Target, a bacterial antitoxin: MRDFDDYGLKMCRFQAELFLQSKERTTCSSPIFLRRFMYSAVAKRMDREGFLFEMITQEEVMHEIICEFGESDYGKEKYSEEELYWMGYLYRYWCYTRQIGSKNLYRILKPAELRKVYYPYHSLDPAQAIERIIEAKNLSEEDYIQRGVELLREMRKSRS

Starting design, an 86-residue helical minibinder: MSEESRLAMEQYSMYVQRRYEDELGDEVREAYERYRREGSDGTLRGFLNAAKRRFEEVADRMEPERRRELEELLDLGLEVFEMLMQ

Predicted complex (target, then binder):
Amino acid sequence: MRDFDDYGLKMCRFQAELFLQSKERTTCSSPIFLRRFMYSAVAKRMDREGFLFEMITQEEVMHEIICEFGESDYGKEKYSEEELYWMGYLYRYWCYTRQIGSKNLYRILKPAELRKVYYPYHSLDPAQAIERIIEAKNLSEEDYIQRGVELLREMRKSRS
Amino acid sequence: MSEESRLAMEQYSMYVQRRYEDELGDEVREAYERYRREGSDGTLRGFLNAAKRRFEEVADRMEPERRRELEELLDLGLEVFEMLMQ
Repeated sequence: MRDFDDYGLKMCRFQAELFLQSKERTTCSSPIFLRRFMYSAVAKRMDREGFLFEMITQEEVMHEIICEFGESDYGKEKYSEEELYWMGYLYRYWCYTRQIGSKNLYRILKPAELRKVYYPYHSLDPAQAIERIIEAKNLSEEDYIQRGVELLREMRKSRS
Repeated sequence: MSEESRLAMEQYSMYVQRRYEDELGDEVREAYERYRREGSDGTLRGFLNAAKRRFEEVADRMEPERRRELEELLDLGLEVFEMLMQ
């Protein structure tokens, strides 16, 4: 696990502000924007050490996502600015401190699931919030990773 | 490799590492973390090979049922990986 430092703080604030700005600056729903961001090439660059967040603005990130996925006006649901800021901060804090990629984190914890714990968790220290989320998901995470073994056994059988 | 197969390998590798972290040790953990960060076929191969080599080093010291389970899991991962690379 990586220690949280000044660079990590700036990265978290960058992603938090990006998510907040997406409410008014994108035409698609928040769930669509968040999925697209977590799958995006820019998020993958942010996952690597040495990302130069000072060389790009949130507006430019949103433009890159449009170029990558196309324009979308699908869906109506926009999360609140407070929820979006917190979700952006928490996702990046998790990626940074536990060295997990954005795409993989999205697969483990969908935006709708994270949003559900905003009210009880948003005032907690991010590390504490993450630990509670991991603990709450341990039963489902155990089933999730066990399924991988089952799927591999099925793949071996079907090709033998 | 398909997206479904990549997801299955990710889930499988998390299972192996979580259950057998103590037996597999630090070098395998490093290989696993590289795979988790990069997600490439090369880093997956590196993890699987490192885990198998380490298993061969420690198998005689493992509890018999855990040894059998880990051996089966590593053989499974290596076999399926090679099938998917063809």

The site included the target's C-terminal helix, where nonpolar Ile145, Val149, Leu151, Leu152 and Met155 lay among Arg153, Arg156 and Arg159. It extended over the target's loop and helix from Gln99 to Ile108, and to its basic residues Arg35, Lys44 and Arg48. All structures and outcomes here were predicted by a structural model and, though plausible, have not been verified by experiment.

The first variant was Y12F/E72D/E79Q, in binder helices 1 and 4. The starting design could not be placed reliably on the target, so the old contacts were unknown. Predicted binding was essentially unchanged. Removing a hydroxyl, shortening one acid and neutralizing another left the placement uncertain, and the starting design remained the parent sequence.

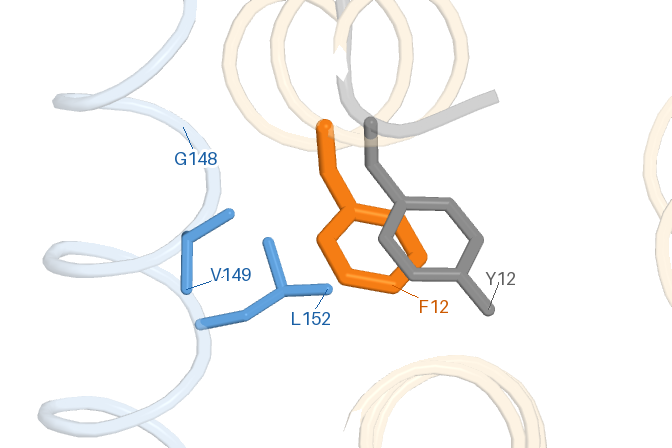
Y12F near target Gly148, Val149 and Leu152, with the old side chain gray, the new one orange and target residues blue. These views use one predicted model apiece and draw its polar contacts as dashes; the text goes by what most predictions agree on, which may be fewer bonds.

R6A/E79D removed a positive charge from helix 1 and shortened an acid in helix 4, neither with known partners. This variant was predicted to bind about as well as the parent sequence. It still had no dependable placement and was dropped.

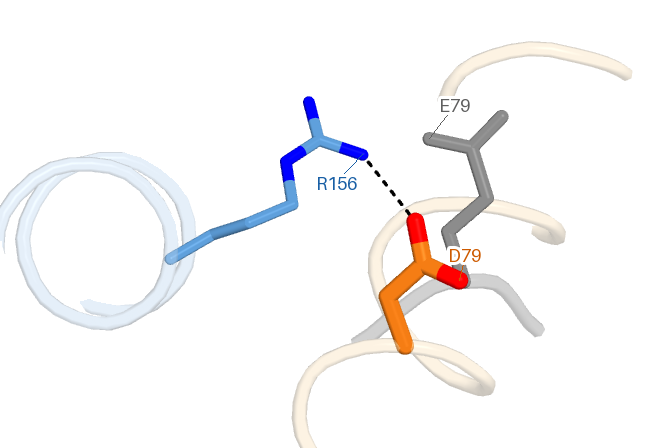
E79D beside target Arg156.

S5A/E10V replaced two polar helix 1 residues, whose contacts were also unknown, with small nonpolar ones. The variant was predicted to bind far more tightly and became the parent sequence. A defined complex emerged, with binder Ala5 against target Met155 and binder Val10 against target Ile108. These greasy partners probably suited nonpolar side chains better than a hydroxyl or carboxylate, which are costly to remove from water, although neither mutation was tested alone.

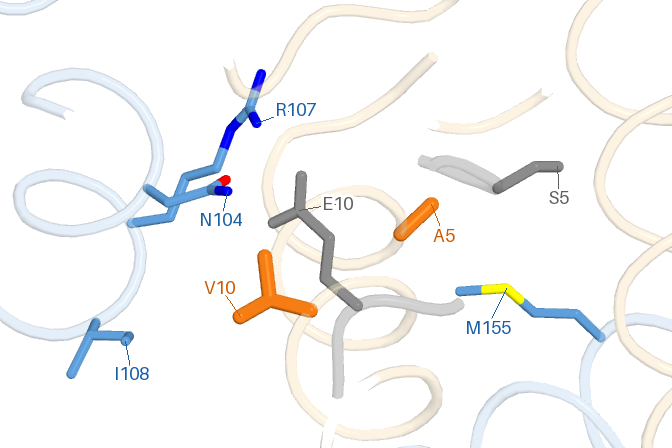
E10V and S5A with target Asn104, Arg107, Ile108 and Met155.

In E4A/Y12K/E79D, binder Glu4 had rested on target Leu151, binder Tyr12 had covered target Val149 and Leu152, and binder Glu79 had formed a salt bridge with target Arg156. Predicted binding was much weaker, and the mutations were discarded. Asp79 kept the bridge, but Ala4 only grazed its partner and Lys12 lost target Val149. Binder Gln11 also lost contacts, and binder Glu3 traded target Arg35 for Arg107. A charged lysine on a hydrophobic patch was one plausible cause.

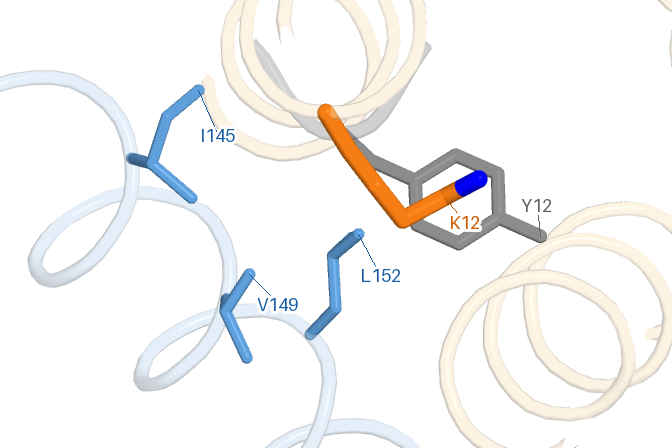
Y12K with target Ile145, Val149 and Leu152.

Y35L/S40D altered binder Tyr35 in helix 2, whose backbone hydrogen-bonded to target Asn104, and binder Ser40, a loop residue without a consistent partner. The result was predicted to bind far more weakly and was set aside. It could no longer be positioned reliably, which the old contacts did not explain, since leucine offers the same backbone groups.

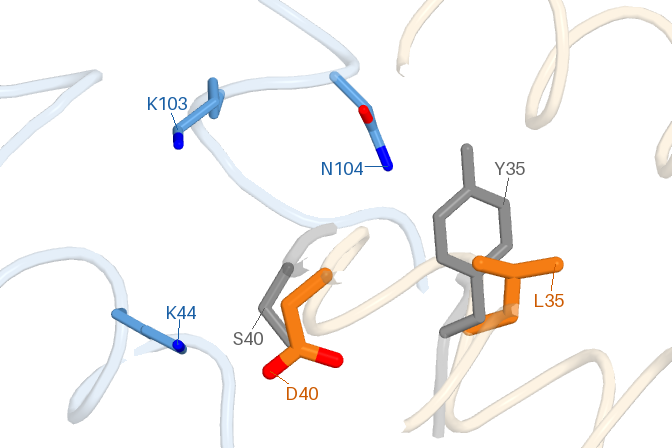
Y35L and S40D with target Lys44, Lys103 and Asn104.

Next came E72L/M83F in helix 4. Binder Glu72 had paired with target Arg153 and Arg156, while binder Met83 had lain against target Met155 and Arg159. Predicted binding fell sharply, so the parent sequence stood. No well-defined complex remained. A rigid ring may have fitted poorly in place of flexible methionine, or removing an acid beside the arginines may have been costly.

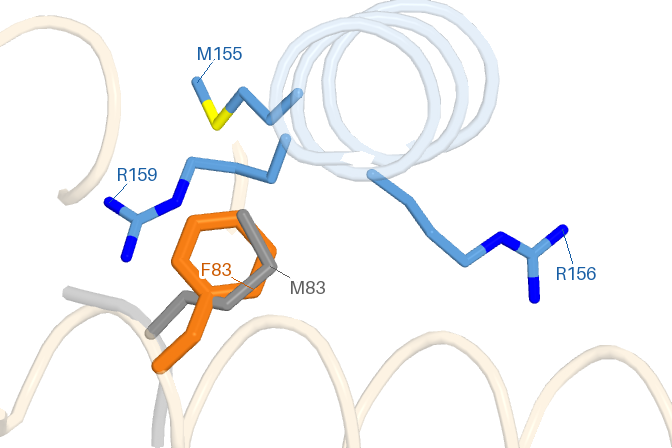
M83F with target Met155, Arg156 and Arg159.

E3R/L73E changed binder Glu3, which had a salt bridge to target Arg35 and a hydrogen bond to target Tyr39, and binder Leu73, which touched target Val149 from helix 4. This variant was predicted to bind much more weakly and was rejected. Its placement became uncertain. Either mutation could have been responsible, as one brought like charges together and the other put an acid at a nonpolar contact.

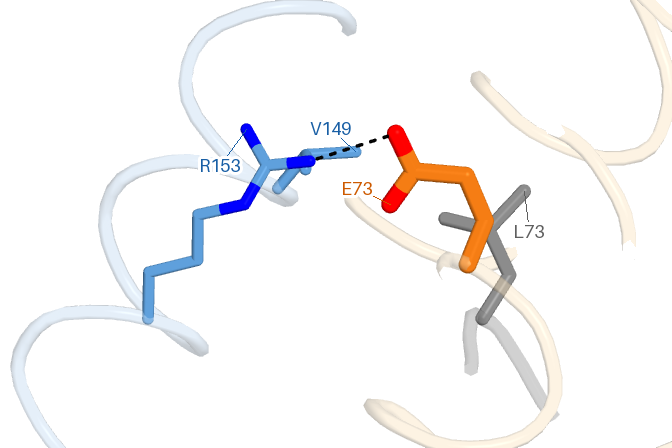
L73E with target Val149 and Arg153.

R36M was a single mutation in helix 2. Binder Arg36 had leaned on target Ile100 and hydrogen-bonded to the backbone of target Arg98 and Gln99. The variant was predicted to bind more tightly, and it became the parent sequence. Met36 gave up those hydrogen bonds but kept the Ile100 contact and its own backbone bonds to target Gly101 and Asn104. Elsewhere, binder Arg18 lost its salt bridge to target Glu142. Methionine likely preserved the useful packing while removing a positive charge near a basic surface.

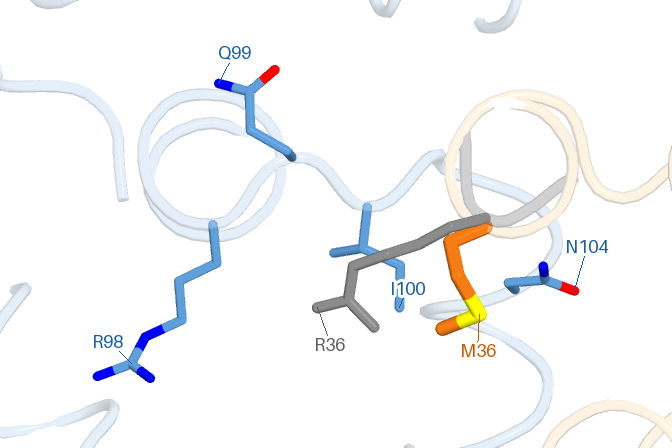
R36M with target Arg98, Gln99, Ile100 and Asn104.

Y12L/L76V shrank two binder side chains: Tyr12, over target Val149 and Leu152, and Leu76, which met target Leu152, Arg153 and Arg156 from helix 4. Much weaker binding was predicted, and neither mutation was kept. Both new residues retained the same partners, so their contacts alone did not explain the loss. Smaller side chains may have filled the interface less snugly, and target Arg156 did lose its contacts with binder Glu72 and Met83.

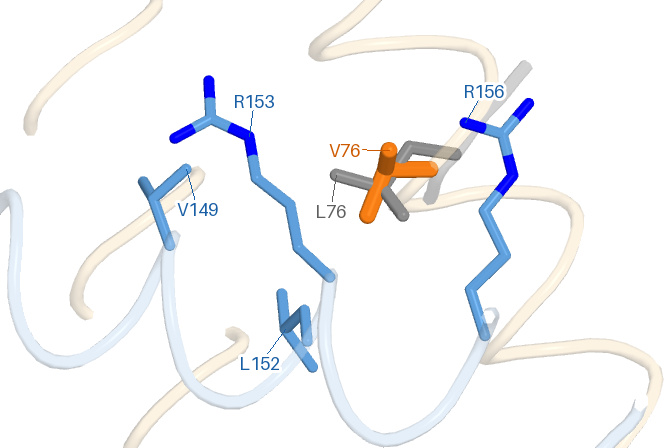
L76V with target Val149, Leu152, Arg153 and Arg156.

E72D, on its own, shortened the binder acid that bridged to target Arg153 and Arg156. Predicted binding hardly moved, and the parent sequence was retained. Asp72 lost the bridges and only brushed target Arg156. This suggested that the ion pairs added little, at least while a negative charge stayed nearby.

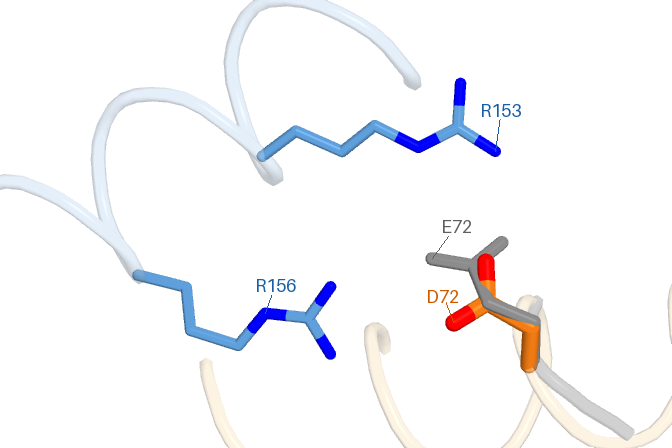
E72D with target Arg153 and Arg156.

M9Q/L76H put polar side chains at binder Met9 and Leu76, both of which had touched target Leu152. The pair was predicted to bind far more weakly and was not carried forward. Gln9 stayed against that leucine, whereas His76 left it and hydrogen-bonded to target Arg156. Binder Glu72 lost its salt bridges, and binder Gln11 its bond to target Gly148. The new polar contact probably could not compensate for poorer hydrophobic cover around the leucine.

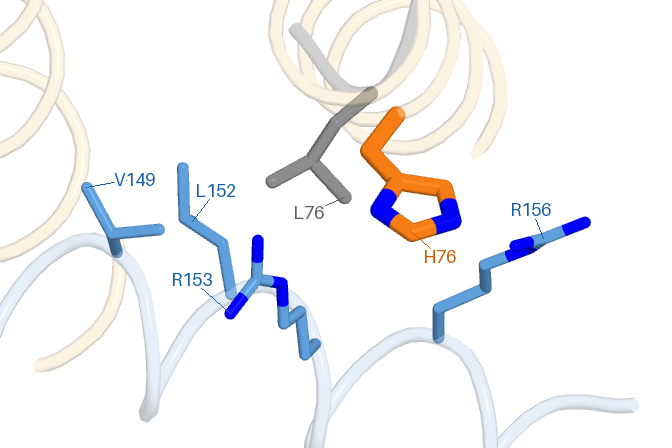
L76H with target Val149, Leu152, Arg153 and Arg156.

Q11Y/Y12L changed neighbors in helix 1. Binder Gln11 had nestled against target Tyr144, Ile145 and Gly148, hydrogen-bonding to the backbone of Tyr144 and Gly148, while binder Tyr12 covered target Val149 and Leu152. The variant was predicted to bind more weakly and was dropped. Tyr11 touched target Ile108 and Tyr144 without those hydrogen bonds, and Leu12 no longer reached target Val149. Either loss may have mattered.

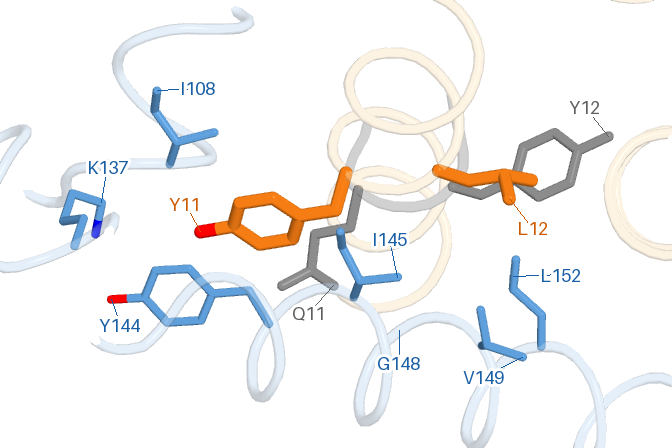
Q11Y and Y12L with target Ile108, Lys137, Tyr144, Ile145, Gly148, Val149 and Leu152.

E38R/E72D combined the shorter acid at position 72 with a charge reversal in helix 2, where binder Glu38 had touched target Lys44 and formed a salt bridge with target Arg48. Predicted binding weakened greatly, leaving the parent sequence in place. Arg38 made only glancing contact with target Lys103, and Asp72 had no lasting partner. Because E72D alone had been neutral, E38R was the likely cause, replacing attraction to a basic patch with repulsion.

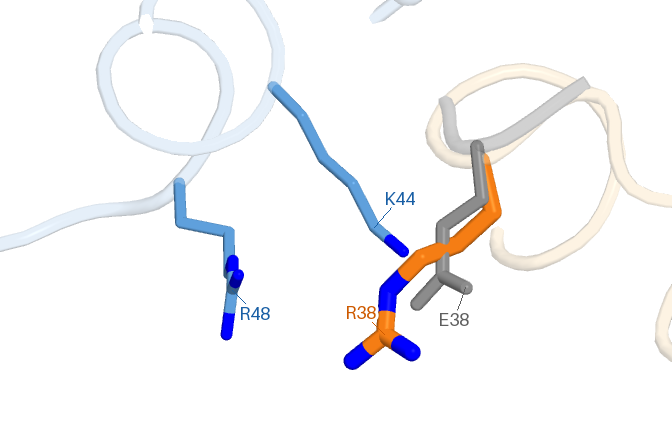
E38R with target Lys44 and Arg48.

R6A/M9F/Y12F lay entirely in helix 1. Binder Arg6 had sat against the similarly charged target Arg107, binder Met9 against target Leu152, and binder Tyr12 against target Val149 and Leu152. Predicted to bind more tightly, this variant became the parent sequence. Each new residue kept the same partners, although binder Glu3 lost its hydrogen bond to target Tyr39. Alanine probably relieved repulsion, and the phenylalanines may have suited the nonpolar patch better, but their contributions could not be separated. R6A and Y12F had appeared in earlier neutral variants, where there was no defined interface to improve.

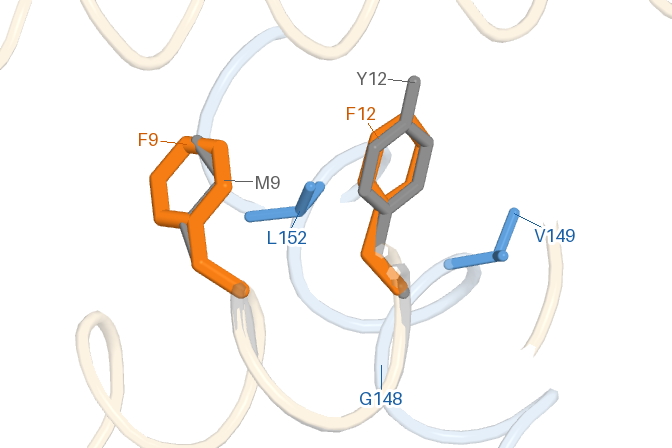
Y12F and M9F with target Gly148, Val149 and Leu152.

E3R was then tested alone, reversing the binder charge that paired with target Arg35. The variant was predicted to bind more weakly and was not kept. Arg3 sat close to that arginine with no salt bridge, so repulsion had probably replaced attraction.

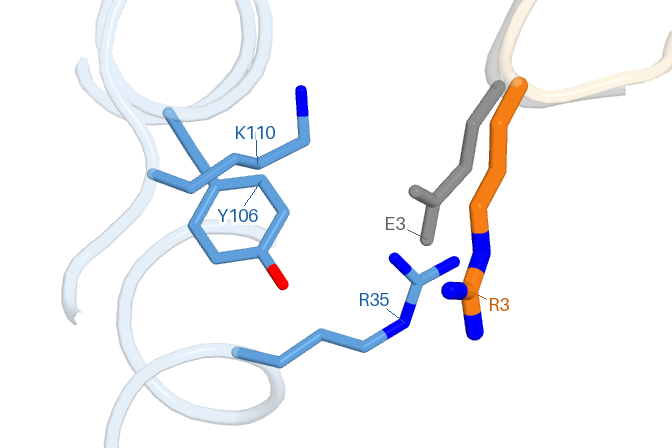
E3R with target Arg35, Tyr106 and Lys110.

In E4R/F9E/E38P, binder Glu4 had lain along target Leu151 and Met155, binder Phe9 had covered target Leu152, and binder Glu38 had bridged to target Lys44 and Arg48. Far weaker binding was predicted, and the parent sequence stayed. The binder had no trustworthy placement. Possible causes included added positive charge near a basic site, an acid against leucine, and a proline that removed salt bridges and could distort helix 2.

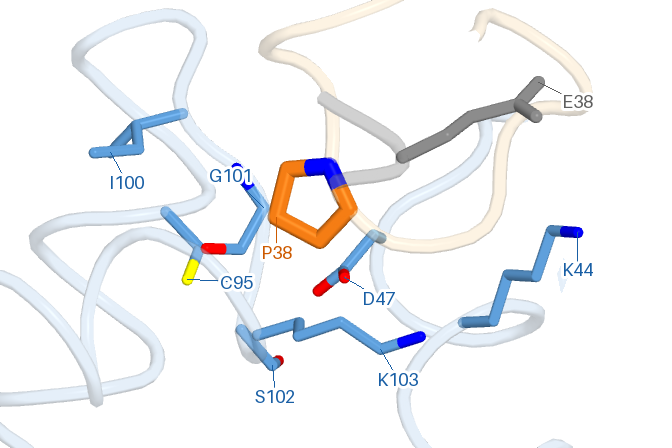
E38P, with the variant laid onto the earlier design's pose, near target Lys44, Asp47, Cys95, Ile100, Gly101, Ser102 and Lys103.

The best design carried S5A/R6A/M9F/E10V/Y12F/R36M. It had a confidently modelled interface and was predicted to bind far more tightly than the starting design.

Final sequence: MSEEAALAFVQFSMYVQRRYEDELGDEVREAYERYMREGSDGTLRGFLNAAKRRFEEVADRMEPERRRELEELLDLGLEVFEMLMQ

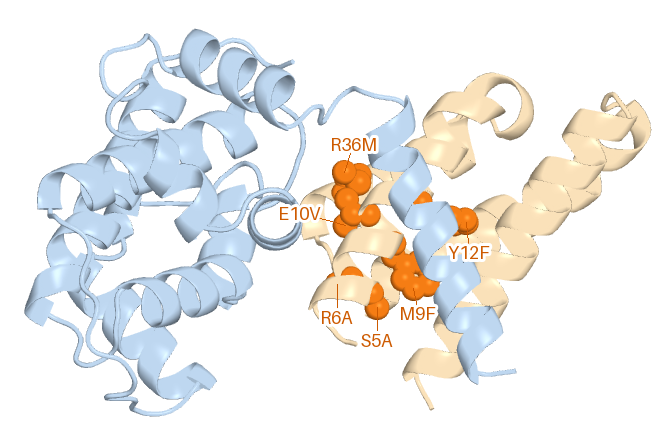
The final complex, with the target pale blue, the binder pale orange and side chains that differ from the start as orange spheres.

Overall, the predictions favored a nonpolar binder face against the target's C-terminal helix and Ile108. On the binder this meant small residues at 5 and 10, aromatic rings at 9 and 12, leucines at 73 and 76, and methionine at 83, although these preferences came from combined mutations. Binder Gln11 supplied hydrogen bonds to the target backbone, and uncharged Met36 was preferred to arginine beside target Ile100.

Around that core, the predictions favored binder acids at 3 and 38, facing target Arg35, Lys44 and Arg48, and probably a neutral residue at 6 beside target Arg107. Either acid served at binder position 72. The changes to avoid were positive charges facing these basic patches, and polar, charged or undersized side chains over target Val149 and Leu152.